Engineer: How does a binder cover a stretch of greasy helix while also satisfying the backbone hydrogen-bonding groups along the edge of a neighbouring strand? That is the problem at this site on a roadblock/LC7 domain-containing protein from Streptomyces.

The target sequence is: MTNPEIQTILDRRVQEIAHVAGAVVVSEDGIFQYMSGWPETSSNDPTKDPAQMRRAHGEHRAALATGLNSLTQQVAATDGDDAERVIVEMKRGWCVTSRSGKRSIIALYAAKDAALGQLGYELTLLADQLGPLLDVERREVRAPGHAS

The starting minibinder, 75 residues long, is: LKYIRIRLEYFDDGGMRIELIFVDDDDDDEASYPRASFFVPNDGDDVGTRRMSLRLPNGKIVKFLFPLFRRRRRQ

A model of the two together, with the target as the first chain:
């Protein structure tokens, strides 16, 4: 189940932050939660469903973010520390990731000419905004419980 | 240490190299930063996550799980 408030916030921030192409929200377990941006993969191939292609790219990006988060947490742990942010340089641009809430990761993908400092700042604000909502959504998923 | 920059490069065979660059200042001289890297192969038969090891510039070895990015064979 997706929370439309989270989707709305994510969509708005992706549109507002300069040079951002898209964003993905994923659980630390690798479960894809949300995506925004990349309005559709441009394709002249009529045999390909653009929405399916967009989702497949989102799932790939979510898996990558999860793996890199696991790696960087292990690296930080060698110093008794915790990884707060990951910056990834790619051929087509940047990906910056941050923990949001207790169990989620937000990854922003941006064009190569993005200012990394600004991108990191905006990611921090977004992670702080979405974190409480992501944590509440987790608690609202069917939990075994007694009538309150 | 200010941050870790990760450089990701895909090869034609679908394999991927991931390089960690340990940045300790704002100088743009990337050649001087310590580095560590590893390869994620595109192995046709294996799907899921793999145990990986990486030696850091300080000599410590980290072990971690990393996803393999694969398409299943077409039906």
């Amino acid at each position: 189940m997706t929370n439309p408030e989270i989707q709305t916030i994510l969509d708005r921030r992706v549109q507002e932050i300069a040079h951002v192409a898209g964003a993905v929200v994923v659980s630390e377990d690798g479960i894809f939660q949300y995506m925004s941006g990349w309005p559709e993969t441009s394709s002249n191939d009529p045999t390909k469903d653009p929405a399916q292609m967009r989702r497949a790219h989102g799932e790939h990006r979510a898996a990558l973010a999860t793996g890199l988060n696991s790696l960087t947490q292990q690296v930080a742990a060698t110093d008794g520390d915790d990884a707060e942010r990951v910056i990834v340089e790619m051929k087509r641009g940047w990906c910056v990731t941050s923990r949001s809430g207790k169990r989620s990761i937000i990854a922003l993908y941006a064009a190569k000419d993005a200012a990394l400092g600004q991108l990191g700042y905006e990611l921090t604000l977004l992670a702080d905004q979405l974190g409480p909502l992501l944590d509440v959504e987790r608690r609202e998923v069917r939990a075994p419980g007694h009538a309150s | 240490l200010k941050y870790i920059r990760i450089r990701l490069e895909y090869f034609d065979d679908g394999g991927m190299r991931i390089e960690l660059i340990f940045v300790d200042d704002d100088d743009d001289d990337e050649a001087s930063y310590p580095r560590a890297s590893f390869f994620v192969p595109n192995d046709g038969d294996d799907v899921g996550t793999r145990r990986m090891s990486l030696r850091l510039p300080n000599g410590k070895i980290v072990k971690f799980l990393f996803p393999l990015f694969r398409r299943r064979r077409r039906q």

Analyst: All the structures and binding outcomes here are computed predictions, with nothing measured. In the starting model, binder strand 1 pairs with the backbone of target I87 and E89. Nonpolar side chains from the binder's five strands cover the target's helical face, including L64, L68, L71 and V75. Each candidate is made from, and compared with, the parent sequence, meaning the best design so far.

Engineer: What do L8R in strand 1 and P67M in strand 5 do together?

Analyst: The candidate ranks lower. In the parent sequence, L8 touches target L64 and pairs with the backbone of target E89, while P67 rests on target G67. Afterwards, no binding arrangement is reliably predicted. Putting arginine's charge against a leucine may be costly, but either replacement could be responsible.

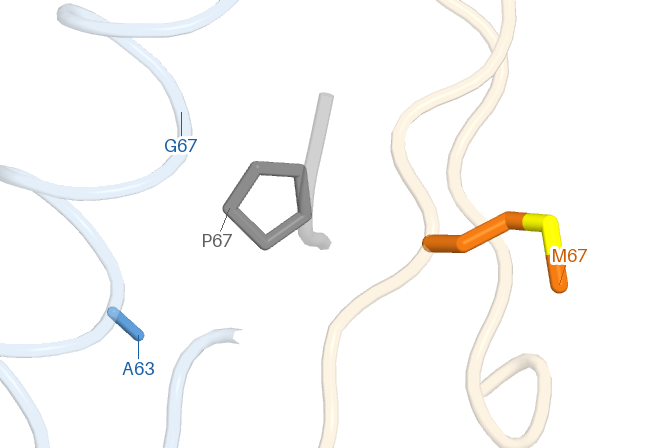
P67M is overlaid on the parent pose, with the old side chain gray, the new one orange, and target A63 and G67 blue. Each close-up shows one of several predicted models, with close polar atoms joined by dashes; the text counts only contacts that most of the models share.

Engineer: And I6V, in strand 1?

Analyst: Predicted affinity is about the same. Valine, a carbon shorter, gives up target V86 but keeps the packing on target L68 and V88 and the backbone bonds to target I87 and E89. Both side chains are branched and suit a strand, which may explain the tolerance here. The parent sequence keeps I6.

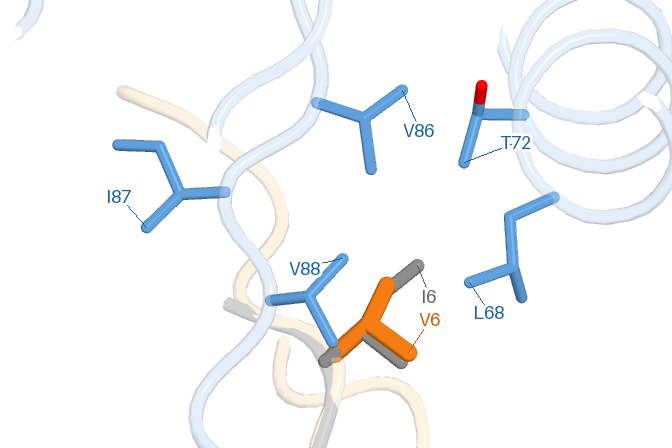
I6V is shown among target L68, T72, V86, I87 and V88.

Engineer: How does K60Y, in strand 5, fare?

Analyst: It is predicted to weaken binding. Binder K60 donates a hydrogen bond to the backbone of target T78, and with tyrosine the binder's placement becomes uncertain. A rigid ring probably cannot deliver a donor to the spot that flexible lysine reaches.

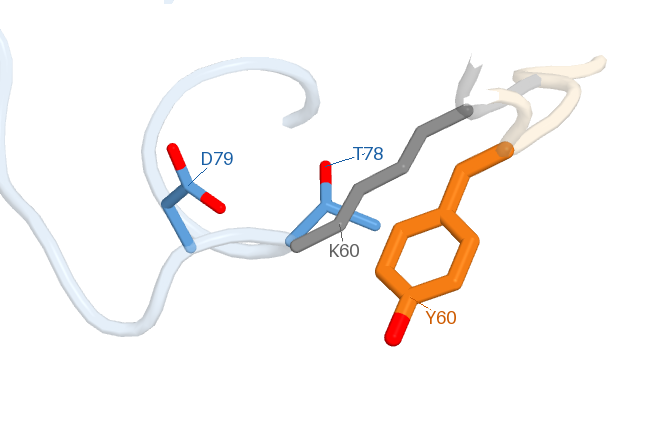
K60Y appears beside target T78 and D79.

Engineer: What about P67H by itself?

Analyst: That is a predicted loss. Binder P67 lies against target G67, whereas the histidine candidate has no dependable bound model. Glycine allows a close approach to the helix, which may suit compact proline better than a larger, polar ring.

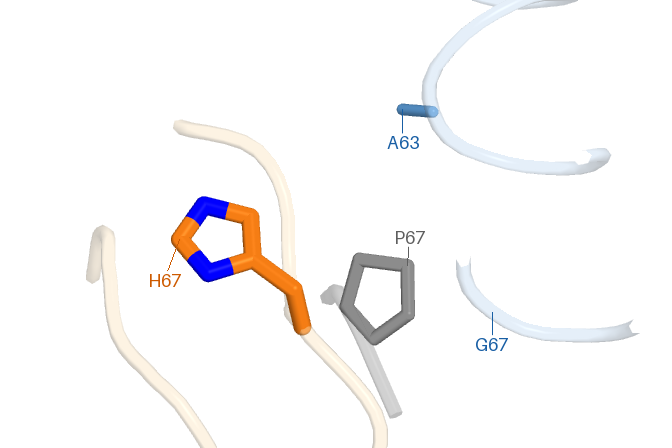
P67H is overlaid on the parent pose near target A63 and G67.

Engineer: What happens with R7Q, in strand 1?

Analyst: The ranking barely moves. The salt bridge from binder R7 to target E89 becomes a hydrogen bond from glutamine, suggesting that a neutral polar partner is enough for this carboxylate. R7 stays.

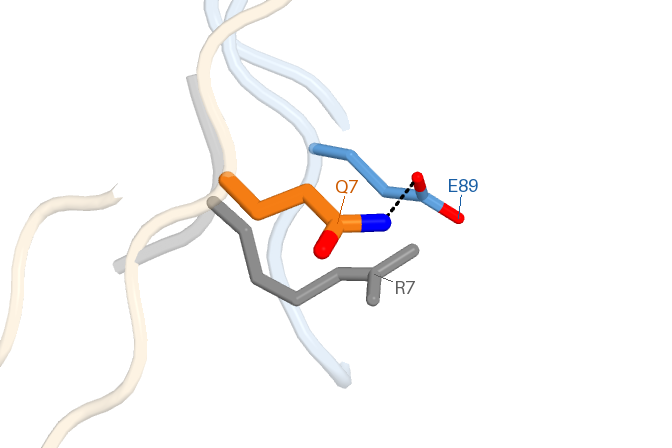
R7Q is shown with target E89.

Engineer: And L56F, in strand 4?

Analyst: It underperforms in silico. Binder L56 fits against target V75 and T78, and the phenylalanine version cannot be placed with confidence. Both residues are hydrophobic, so the likely difficulty is the ring's size or flat shape.

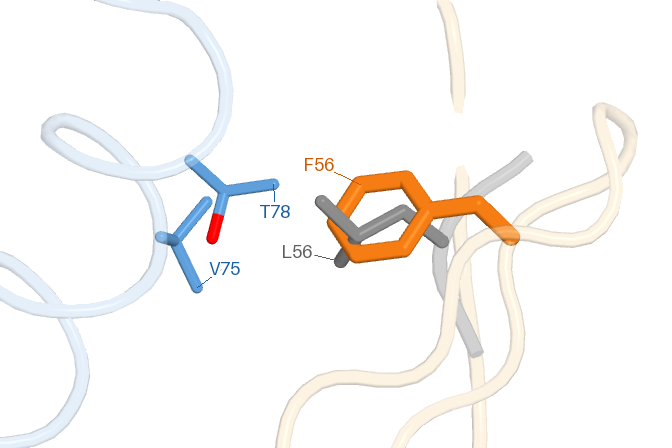
L56F appears next to target V75 and T78.

Engineer: What does the charge reversal K2E, in strand 1, do?

Analyst: Predicted binding is essentially unchanged. Neither lysine nor glutamate holds a lasting contact with the target, so the charge here seems to matter little. The replacement is not carried forward.

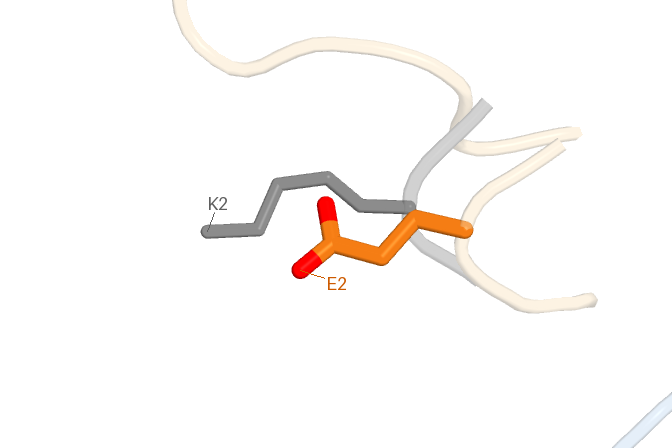
K2E is shown with no target residue near enough to draw.

Engineer: Suppose L56F is combined with F64W, in strand 5?

Analyst: The pair ranks lower. In the parent sequence, L56 meets target V75 and T78, and F64 covers target L71; the candidate's contacts are too uncertain to describe. Since L56F already loses alone, this says little about tryptophan, except that it does not rescue the design.

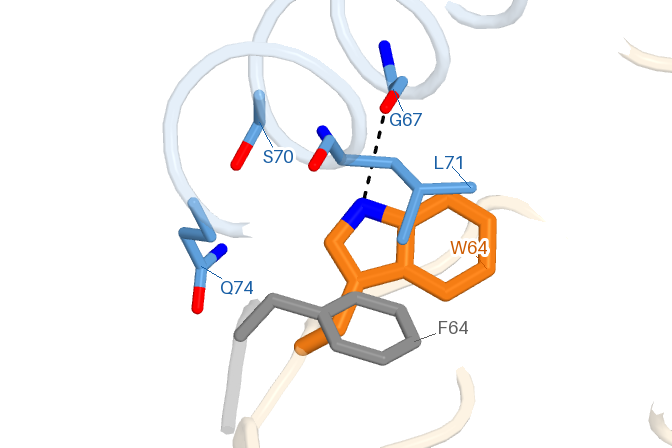
F64W is shown with target G67, S70, L71 and Q74.

Engineer: And F64M alone?

Analyst: Predicted affinity is lower. Methionine takes the place of the ring lying on target L71, and no convincing complex emerges. It is still nonpolar, but a thin, flexible chain may cover that leucine less well than phenylalanine's broad face.

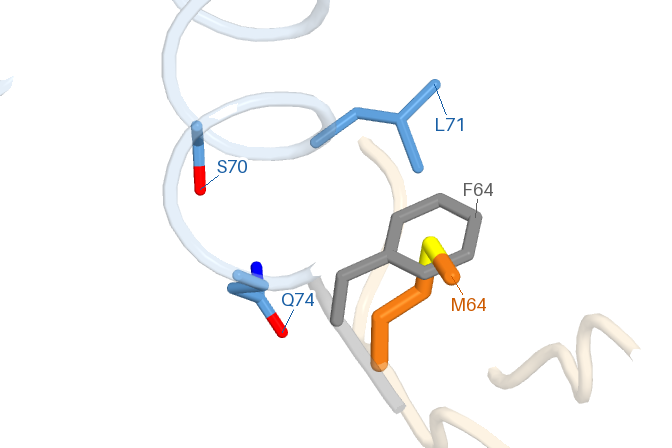
F64M appears beside target S70, L71 and Q74.

Engineer: How about E30D, in a loop, with F66E, in strand 5?

Analyst: Together they give a predicted loss. Binder E30 sits near the like charge of target E89, and binder F66 lies over target G67 and L68. The candidate has no settled placement. Aspartate keeps the loop's charge, while glutamate brings a new one to a nonpolar patch, so F66E is the likelier cause, though it is not isolated.

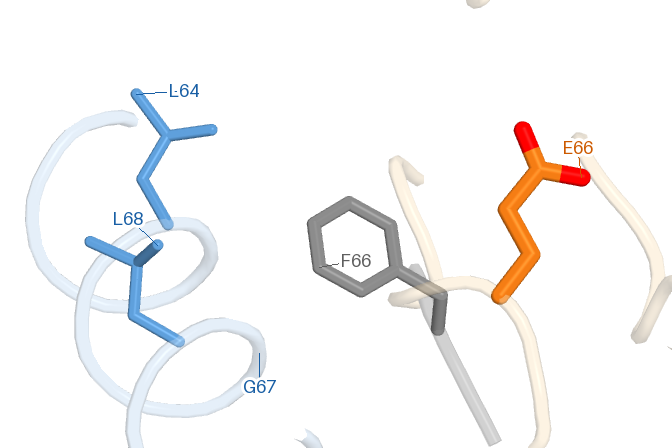
F66E is shown near target L64, G67 and L68.

Engineer: What if I6V comes with the loop replacement D28E?

Analyst: This candidate ranks about level with the parent sequence. Valine again loses target V86 while retaining its other packing and the strand pairing. Binder position 28 has no stable contact with either acid, and binder L8 picks up target M90 without evident benefit. Neither replacement is kept.

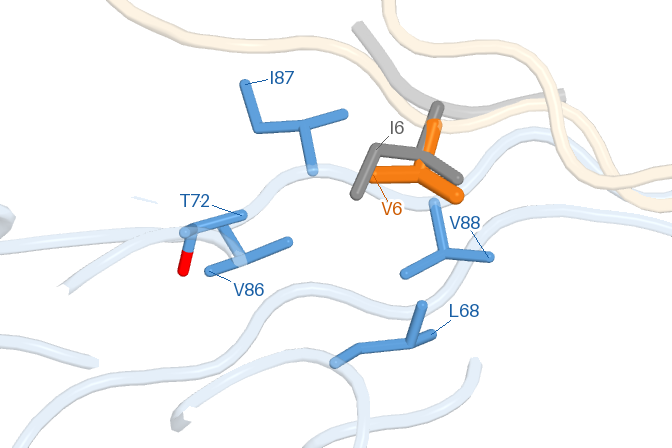
I6V appears with target L68, T72, V86, I87 and V88.

Engineer: And L20I, in strand 2?

Analyst: It makes no clear difference in silico. Isoleucine touches target L71 as leucine does, so the shifted branch seems acceptable. Elsewhere, binder L8 gains target M90 and binder L56 loses target V75. The starting design remains the parent sequence.

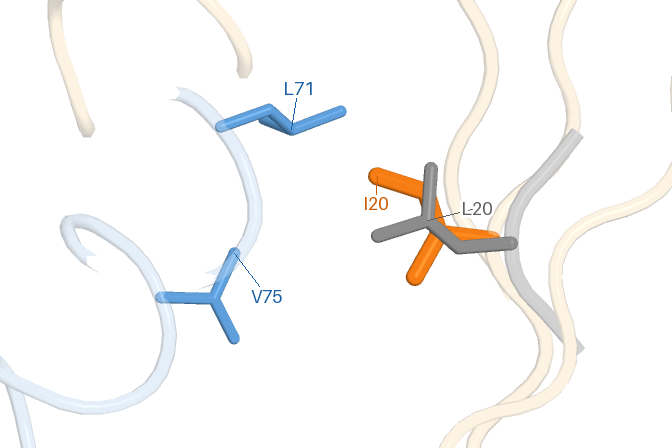
L20I is shown beside target L71 and V75.

Engineer: What comes of L8S with K63L, in strand 5?

Analyst: They are predicted to weaken binding. In the parent sequence, L8 contacts target L64 and the backbone of target E89, while K63 only grazes target Q74. The new complex is not reliably modelled. Serine offers little nonpolar surface, a plausible cause, but as with L8R a second replacement clouds the reading.

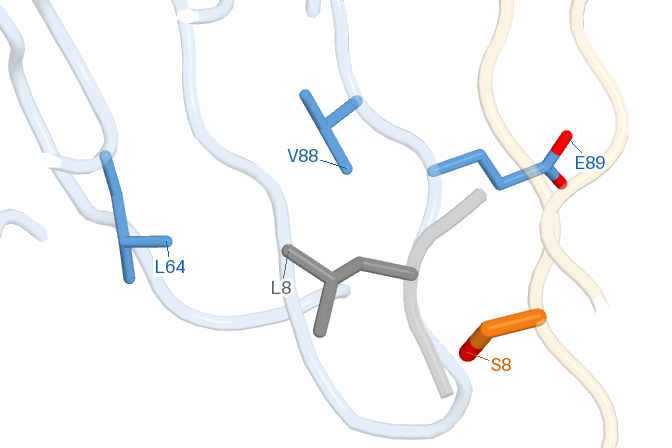
L8S appears among target L64, V88 and E89.

Engineer: How does N42V, in a loop, fare?

Analyst: It ranks higher and becomes the parent sequence. Neither asparagine nor valine steadily contacts the target, and the one change elsewhere is that binder I6 loses target V86. The contacts do not explain the gain; an effect on the binder's own conformation is possible.

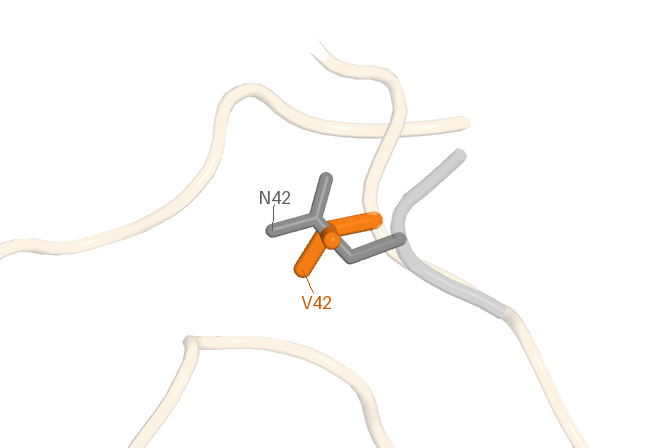
N42V is shown with no target residue close enough to include.

Engineer: On that background, what about L56G with L65I, in strand 5?

Analyst: Predicted affinity is far lower. In the parent sequence, L56 touches target V75 and the backbone of L65 hydrogen-bonds to target S70; the candidate has no trustworthy bound arrangement. Glycine removes a packing side chain and can loosen a strand, while isoleucine's branch might disturb the backbone bond. Their shares cannot be separated.

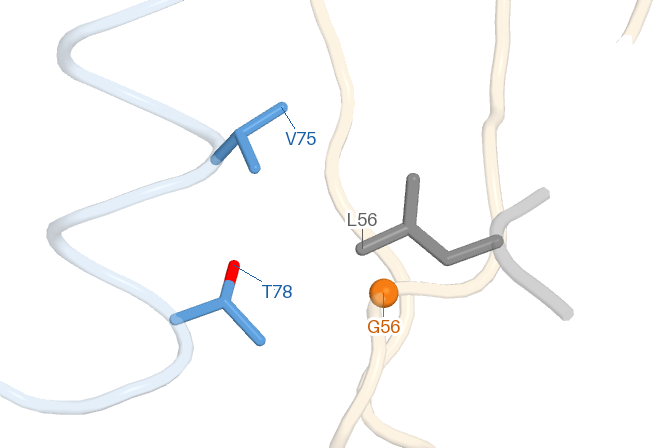
L56G appears near target V75 and T78.

Engineer: And F38M, in strand 3, with F64D?

Analyst: That is a large predicted loss. Both binder rings rest on target L71, and without them the binding position is unresolved. Stripping aromatic cover from a leucine and offering it a carboxylate is probably unfavorable. This agrees with F64M, although the size of the loss belongs to the pair.

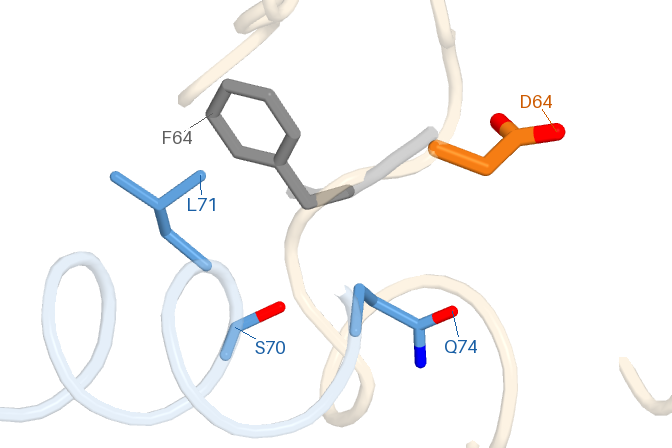
F64D is overlaid on the parent pose by target S70, L71 and Q74.

Engineer: What does I6V do now that N42V is present?

Analyst: Here it underperforms in silico. Valine keeps the contacts with target L68, V88 and E89, and adds packing on target V86 and backbone pairing with target I87. Binder I4 also gains target T72, and binder F22 gains target V75. These additions do not account for the loss. A replacement that is neutral in one background need not be neutral in another, and I6 stays.

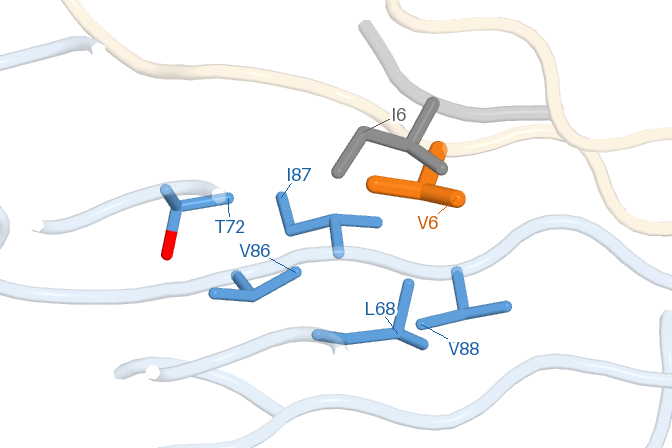
I6V is drawn alongside target L68, T72, V86, I87 and V88.

Engineer: What about G48V and M52R, both in strand 4?

Analyst: They give a large predicted gain, and both are carried forward. Neither position has a persistent target contact before or after, but binder V47 now reaches target A63, and binder F64 adds target S70. Valine favors strands more than glycine does, and arginine suits an exposed surface, so the pair may steady the sheet and position its neighbours. Neither can be credited alone.

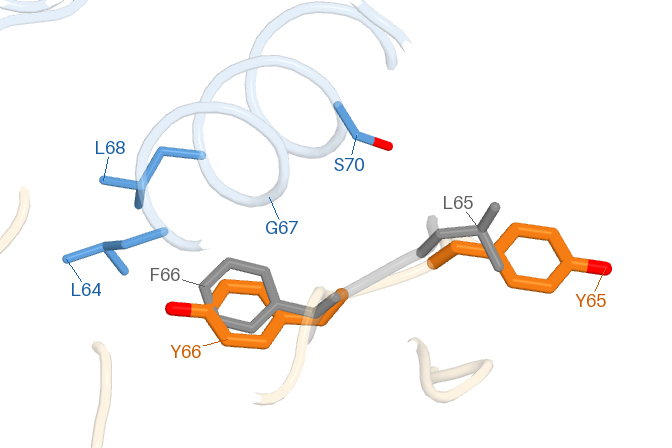
L65Y and F66Y are overlaid on the parent pose near target L64, G67, L68 and S70.

Engineer: That sequence of candidates passes over one that precedes G48V and M52R. On the parent sequence carrying only N42V, what do L65Y and F66Y do?

Analyst: That candidate ranks far lower and is not kept. Binder L65 bonds through its backbone to target S70, and binder F66 covers target L64, G67 and L68; with the tyrosines, no reliable complex is predicted. A hydroxyl in that nonpolar patch or extra bulk at binder position 65 could be responsible. It is this unchanged parent sequence that receives G48V and M52R.

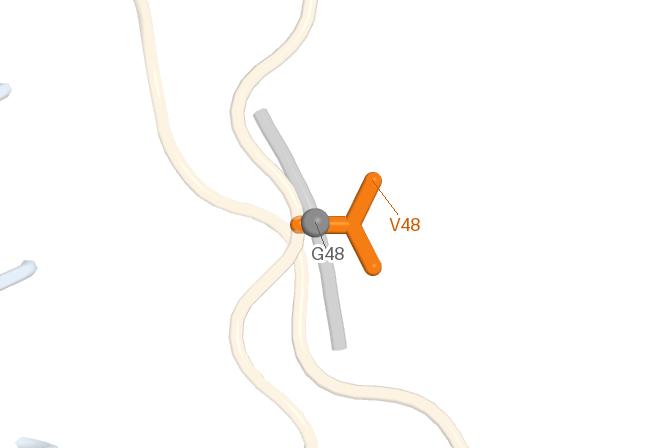
G48V is shown with no target residue within drawing range.

Engineer: Which design is best overall?

Analyst: The one carrying N42V, G48V and M52R, which ranks far higher than the start and has a confidently predicted interface.

Its sequence is: LKYIRIRLEYFDDGGMRIELIFVDDDDDDEASYPRASFFVPVDGDDVVTRRRSLRLPNGKIVKFLFPLFRRRRRQ

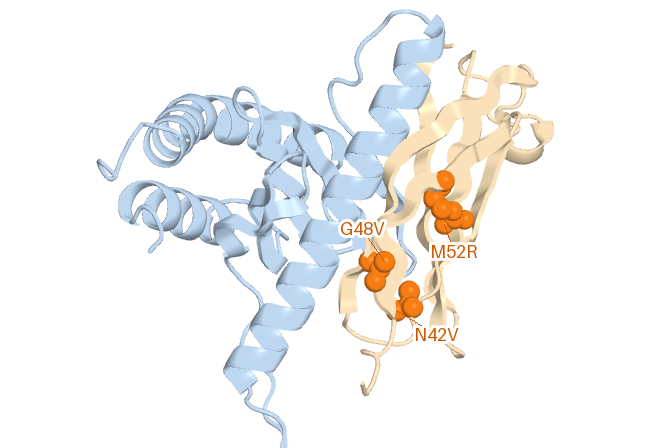
The final complex shows the target in pale blue and the binder in pale orange, with N42V, G48V and M52R as orange spheres.

Engineer: So what does this target want from a binder?

Analyst: The predictions favor a paired strand beside a well-fitted hydrophobic sheet. Binder I6 and L8 bond to the backbone of target E89 while their aliphatic side chains cover target L64, L68, V88 and M90. Binder position 7 can offer target E89 either arginine or glutamine.

Along the helix, they favor phenylalanine at binder positions 38 and 64 and a branched aliphatic residue at 20, all around target L71, with binder F66 over target L64, G67 and L68. Compact binder P67 suits the surface near target A63, binder L56 fits target V75, and binder K60 reaches the backbone of target T78.

The models argue against rings at binder positions 56 and 60, histidine at 67 and methionine at 64. Evidence from paired replacements also discourages charged or polar groups at binder positions 8, 64 and 66. The predicted gains come from keeping the contact residues and changing positions off the interface, which may help hold that surface in shape.